# Substitutions in a minibinder against a GCN5 family acetyltransferase

The target is a GCN5 family acetyltransferase from Bacillales: MQIEDVFGDFPTLETERVILRKLTMDDAEDMYEYASDSEVAKYTTWEAHNSIEDSVGFLNFLIQKYNNKQLAPWGIMLKSNQKVIGTCGYMNWIPQINRAELAYALSREFWGKGIMTEAANEILEFGFDKMKLNRIEAFCLSENAGSKALMRKIGMKHEGTLLEYIYLKGAYRDVDIRALLRRDYVKL

The starting binder has 64 residues: VDYSKMTPKELRAVAKELSLRGTAEQKRELIKAAHVALEGADGNPKQDSDVMEALEFLYSRRVF

The two are predicted to dock like this:
Amino acid sequence: MQIEDVFGDFPTLETERVILRKLTMDDAEDMYEYASDSEVAKYTTWEAHNSIEDSVGFLNFLIQKYNNKQLAPWGIMLKSNQKVIGTCGYMNWIPQINRAELAYALSREFWGKGIMTEAANEILEFGFDKMKLNRIEAFCLSENAGSKALMRKIGMKHEGTLLEYIYLKGAYRDVDIRALLRRDYVKL
Amino acid sequence: VDYSKMTPKELRAVAKELSLRGTAEQKRELIKAAHVALEGADGNPKQDSDVMEALEFLYSRRVF
């Protein structure tokens, strides 16, 4: 299975509260709202957006990936107001070994409401069922309690702590690795 | 450093290094240079795998 076989026609997904869809340039203001929040970017590899132009640049990059039938994240659109409030999706998909890495960002306004858990569970189902993944993994800084709590809620199991694994935002940082295997995944 | 004068391979190499160790300002300037390189000098579309990989490093969505 090749990446373009799945993402050549980018799938729209739906849950109780959100639509998971391609991002468009019309999403720039919504993205800027959450991506400019330093708390959202605190534990990420990317820098908080400093102007709308940072969000436009990122959206241009994502649109190129959609047009090139490449791996790209879903935008998380809240049904109640049709605003994009975050992203979630796979990166580093290796089809030959059926492995991918989960990554996400969510507007701080919507933390602690089960929205990312809801979106991630739908994306996990897509990963196992449509992408035929065997292993979905996630990395987080050992100090990122919020990300660790999310990974636990979606059924990921802790596999280890990699000491001083990455240099990030001025310091060497410990990284936790978590994963969910196909054999442990329970479709509800 | 004038990132706008770099080749695609140079942009990828600097992006790999600075995605983790660079300042926010360095990353933003490098992103701008990569977008210019991706679009081409005369406005013709110009897809380059090294430039897209540079942007992949700089726009990494990994939550640590």

The binder has three helices and a C-terminal tail. Helices 2 and 3 meet the target helix bearing G57, F58, F61 and K65, and helix 2 also touches the target loop around E47. Helix 1 rests against target I166 and Y167, while the tail reaches target T45 and several strands.

All structures and outcomes here are computed predictions, not laboratory measurements. Each trial alters the parent, the best binder so far, and is compared with it.

## Trial 1: E to K at position 56

Changing E to K at position 56 reduces predicted binding. The helix 3 glutamate lies against target F61 and forms a salt bridge with target K65. Lysine only grazes F61 and replaces an attractive charge with a like one, which probably explains the loss.

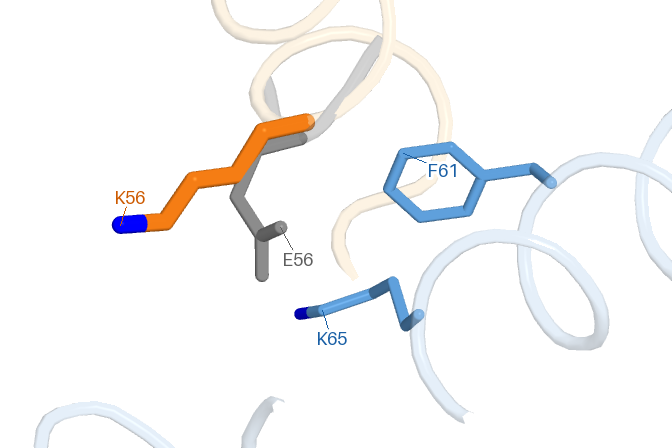
E to K at position 56, with the old side chain gray, the new one orange, and target F61 and K65 blue. The close-ups each come from a single predicted structure, whose polar contacts are dashed; the text follows the consensus of the predictions, so the two can differ.

## Trial 2: L to D at position 55, Y to S at position 59

Together, these substitutions greatly reduce predicted binding. In the parent, L55 and Y59 cover target F61, and Y59 hydrogen bonds to the backbone of target G57 and F58. The variant cannot be placed reliably. Small polar residues presumably suit this aromatic patch poorly, though their separate effects are unknown.

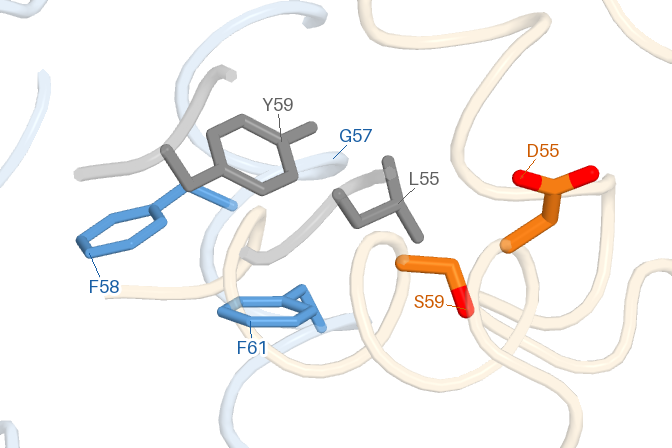
L to D at position 55 and Y to S at position 59, overlaid on the parent's pose beside target G57, F58 and F61.

## Trial 3: D to K at position 42

Predicted binding improves with D to K at position 42, and K42 is carried forward. Neither residue at this helix 2 position touches the target steadily, so contacts do not explain the gain.

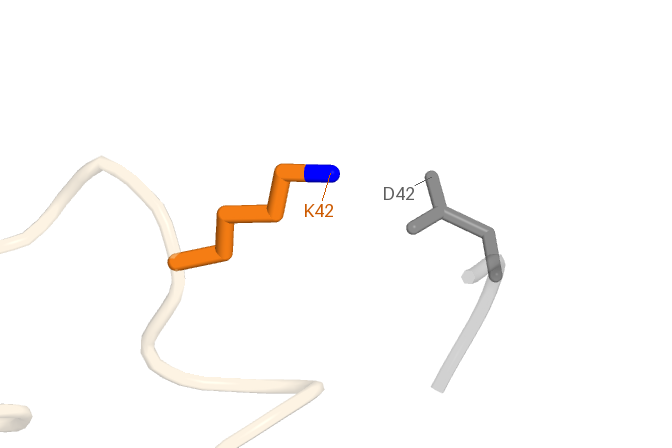
D to K at position 42, with the old binder overlaid on the new pose and no target residue close enough to draw.

## Trial 4: F to N at position 64

F to N at position 64 improves predicted binding and joins the parent. The terminal phenylalanine lies among target F139, L141, I166, L168 and V175. Asparagine instead sits against target A103 and Y104, hydrogen bonding to the backbone of target L102, Y104 and F139. Its amide can both donate and accept hydrogen bonds, which may outweigh losing hydrophobic contact and the salt bridge from binder R62 to target E101.

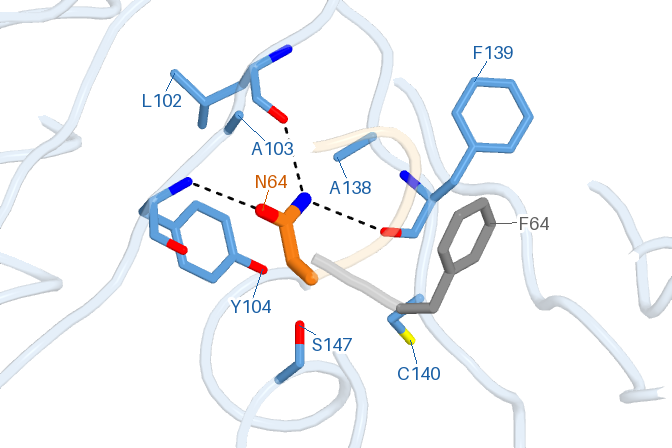
F to N at position 64, with target L102, A103, Y104 and F139.

## Trial 5: A to D at position 24

With A to D at position 24, predicted binding is reduced. Both residues sit against target E47 from helix 2, but aspartate brings a like charge close, suggesting repulsion. Binder Y59 also loses its hydrogen bond to target G57.

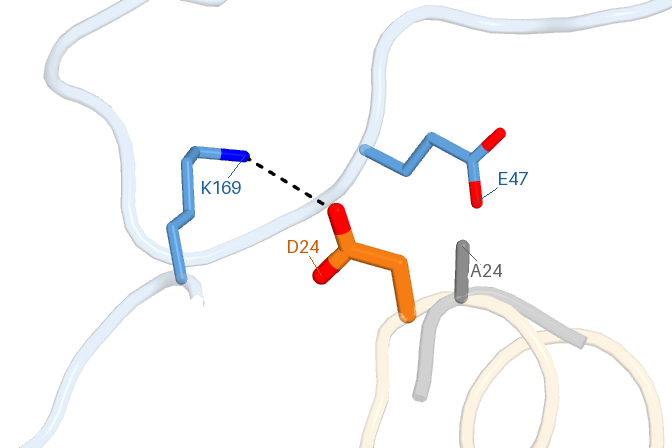
A to D at position 24, with target E47 and K169.

## Trial 6: R to M at position 21, Y to F at position 59

This pair reduces predicted binding. Methionine preserves helix 1's contact with target Y167. Phenylalanine still covers target F58 and F61 but lacks the hydroxyl that bonds to the target backbone. That is a plausible cause, although this trial alone cannot separate the substitutions.

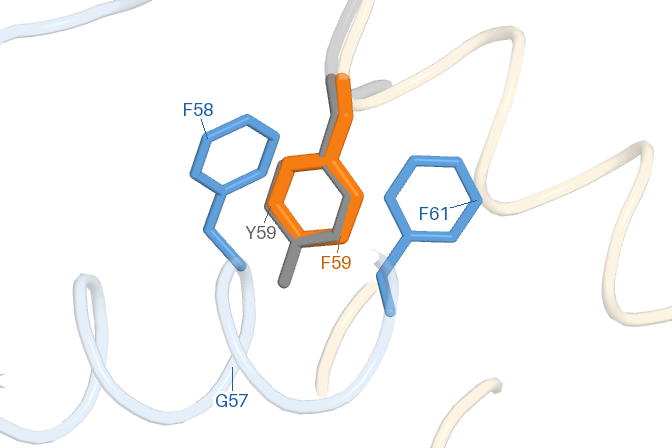
Y to F at position 59, with target G57, F58 and F61.

## Trial 7: R to E at position 28, R to N at position 62

Predicted binding is essentially unchanged by these substitutions. Position 28, in helix 2, trades a salt bridge with target D54 for a like-charge encounter, and position 62 loses its backbone hydrogen bond to target T45. New contacts elsewhere, including a hydrogen bond from binder D48 to target N68, may compensate.

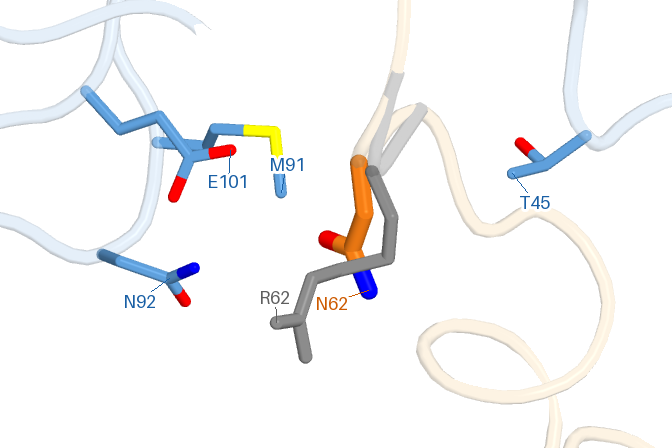
R to N at position 62, with target T45, M91, N92 and E101.

## Trial 8: R to M at position 21

Alone, R to M at position 21 leaves predicted binding about the same. Either long side chain can lie against target Y167, so the charge seems dispensable. This points to the tyrosine substitution as the likelier cause of the loss in trial 6.

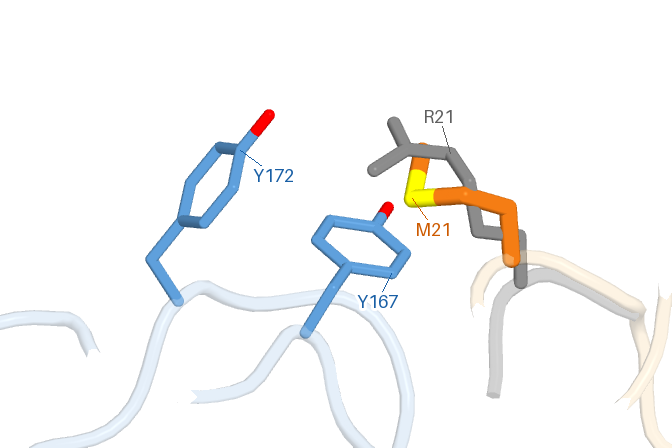
R to M at position 21, with target Y167 and Y172.

## Trial 9: R to M at position 28, R to F at position 61

Predicted binding is sharply reduced by this pair. Methionine gives up the salt bridge to target D54, while position 61 in the tail shifts from target A103 to target W46 and F58. Since trial 7 tolerates losing that bridge, the rigid ring may be disturbing the tail, but neither substitution is tested alone.

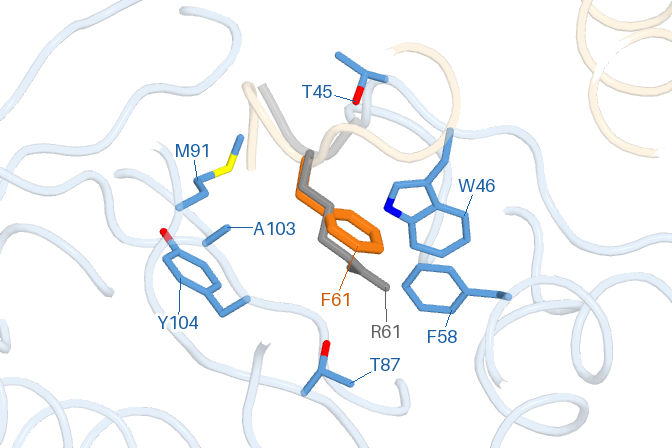
R to F at position 61, with target W46, F58 and A103.

## Trial 10: L to E at position 20, D to Y at position 48

These substitutions improve predicted binding, and both are kept. In helix 1, glutamate loses leucine's contact with target I166 and only brushes target Y167 and L168. In helix 3, tyrosine hydrogen bonds to target Q64 and N68, whereas the parent's aspartate has no steady partner. The longer reach may help, but the gain belongs to the pair.

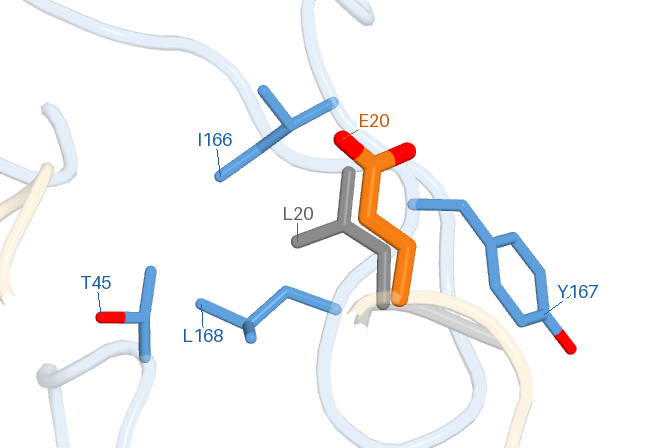
L to E at position 20, with target I166, Y167 and L168.

## Trial 11: E to L at position 56, Y to A at position 59

The combination greatly reduces predicted binding and yields no dependable pose. Leucine cannot form glutamate's salt bridge to target K65, and alanine lacks the ring and hydroxyl that engage target G57, F58 and F61. Helix 3 probably loses much of its hold.

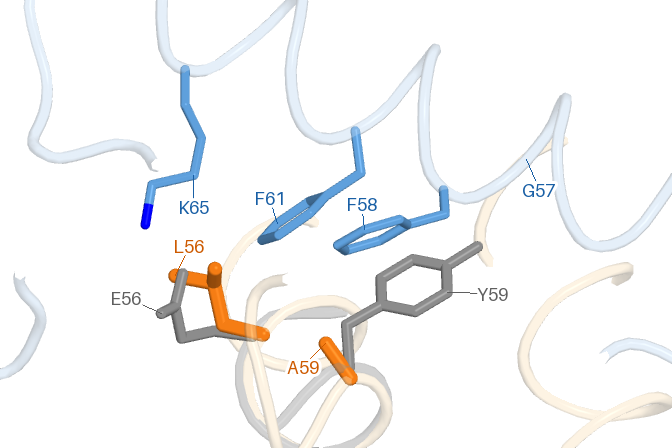
E to L at position 56 and Y to A at position 59, overlaid on the parent's pose beside target G57, F58, F61 and K65.

## Trial 12: V to F at position 63

V to F at position 63 makes little difference to predicted binding. Valine touches target T44, T45 and F139 through L141. Phenylalanine retains T45 and F139 but exchanges the others for target Y165, I166 and V175, apparently an even trade.

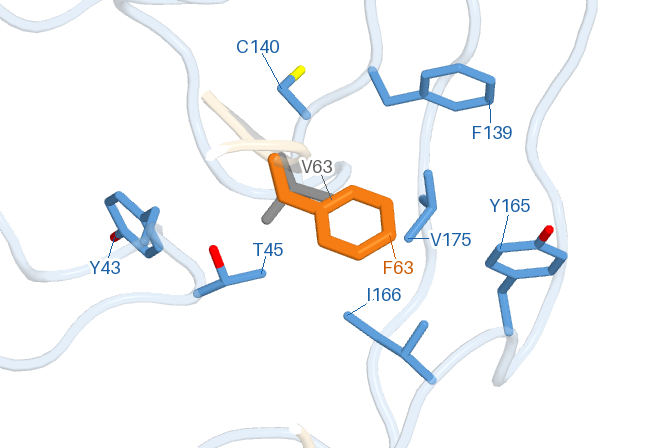
V to F at position 63, with target T45, F139, Y165, I166 and V175.

## Trial 13: R to Q at position 62

Predicted binding holds steady with R to Q at position 62. In the current parent, arginine touches target M91 and again pairs with target E101. Glutamine keeps only the backbone hydrogen bond to target T45, suggesting that those side-chain contacts add little.

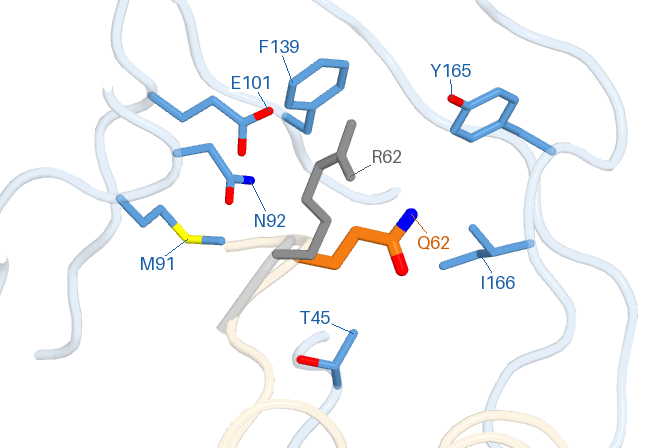
R to Q at position 62, with target T45, M91 and E101.

## Trial 14: V to L at position 63

After V to L at position 63, predicted binding is about unchanged. Leucine keeps valine's partners and adds target I166 and V175. As with phenylalanine, extra hydrophobic bulk seems to fit without helping.

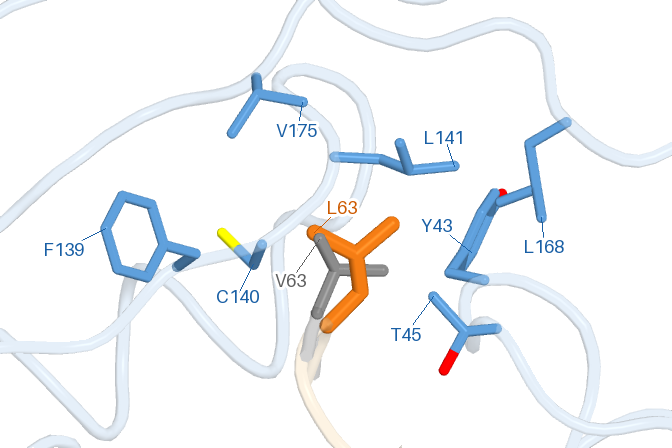
V to L at position 63, with target T45, F139, C140, L141 and V175.

## Trial 15: R to A at position 62

R to A at position 62 leaves predicted binding much as it is. Contacts with target M91 and E101 disappear, but the hydrogen bond to target T45 survives, as it uses the binder's backbone. A long side chain appears unnecessary here.

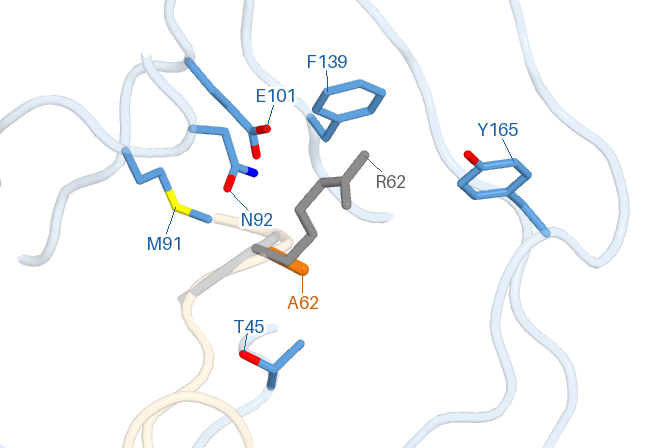
R to A at position 62, with target T45, M91 and E101.

## Trial 16: R to Q at position 61, R to Y at position 62

With both substitutions, predicted binding is effectively unchanged. Glutamine exchanges arginine's contacts with target P73 and A103 for target T44 and W46, hydrogen bonding to W46 and the backbone of target Y104. Tyrosine retains target T45 and M91 but loses the salt bridge. Neither positive charge seems essential.

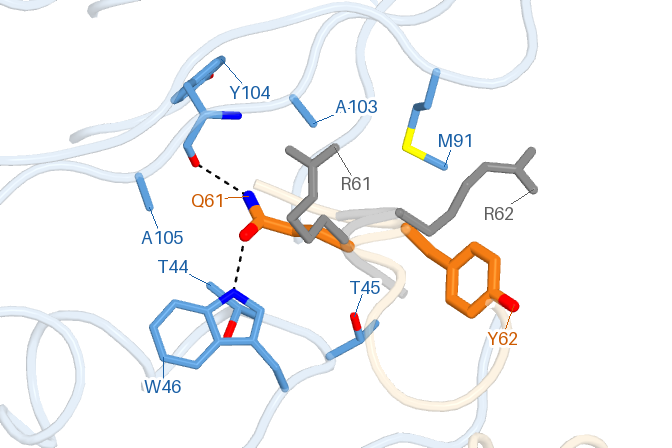
R to Q at position 61 and R to Y at position 62, with target T44, T45, W46, M91 and Y104.

## The final design

The best design comes from trial 10, and its predicted binding is greatly improved over the start, with a confidently modelled interface. It carries L to E at position 20, D to K at position 42, D to Y at position 48 and F to N at position 64.

Final sequence: VDYSKMTPKELRAVAKELSERGTAEQKRELIKAAHVALEGAKGNPKQYSDVMEALEFLYSRRVN

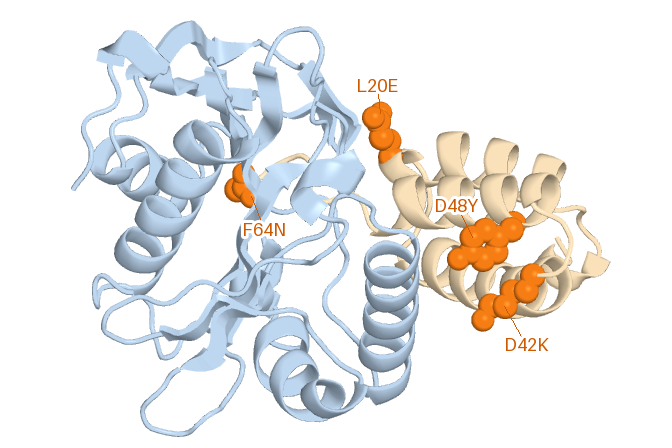
The final complex, with the target pale blue, the binder pale orange and side chains that differ from the start as orange spheres.

## What this target wants

The predictions favor a helix 3 with hydrophobic L55 against target F61, acidic E56 opposite target K65, and Y59 supplying both a ring and a hydroxyl. They also favor Y48 together with E20, and K42 for reasons the contacts leave open.

In the tail, they prefer asparagine at position 64, bonded to the target backbone. Position 63 accepts hydrophobic residues of several sizes, position 62 tolerates varied side chains, and position 61 appears suited to flexible polar ones.

The predictions argue against placing like charges beside target E47 or K65, replacing binder Y59, or combining methionine at position 28 with phenylalanine at position 61.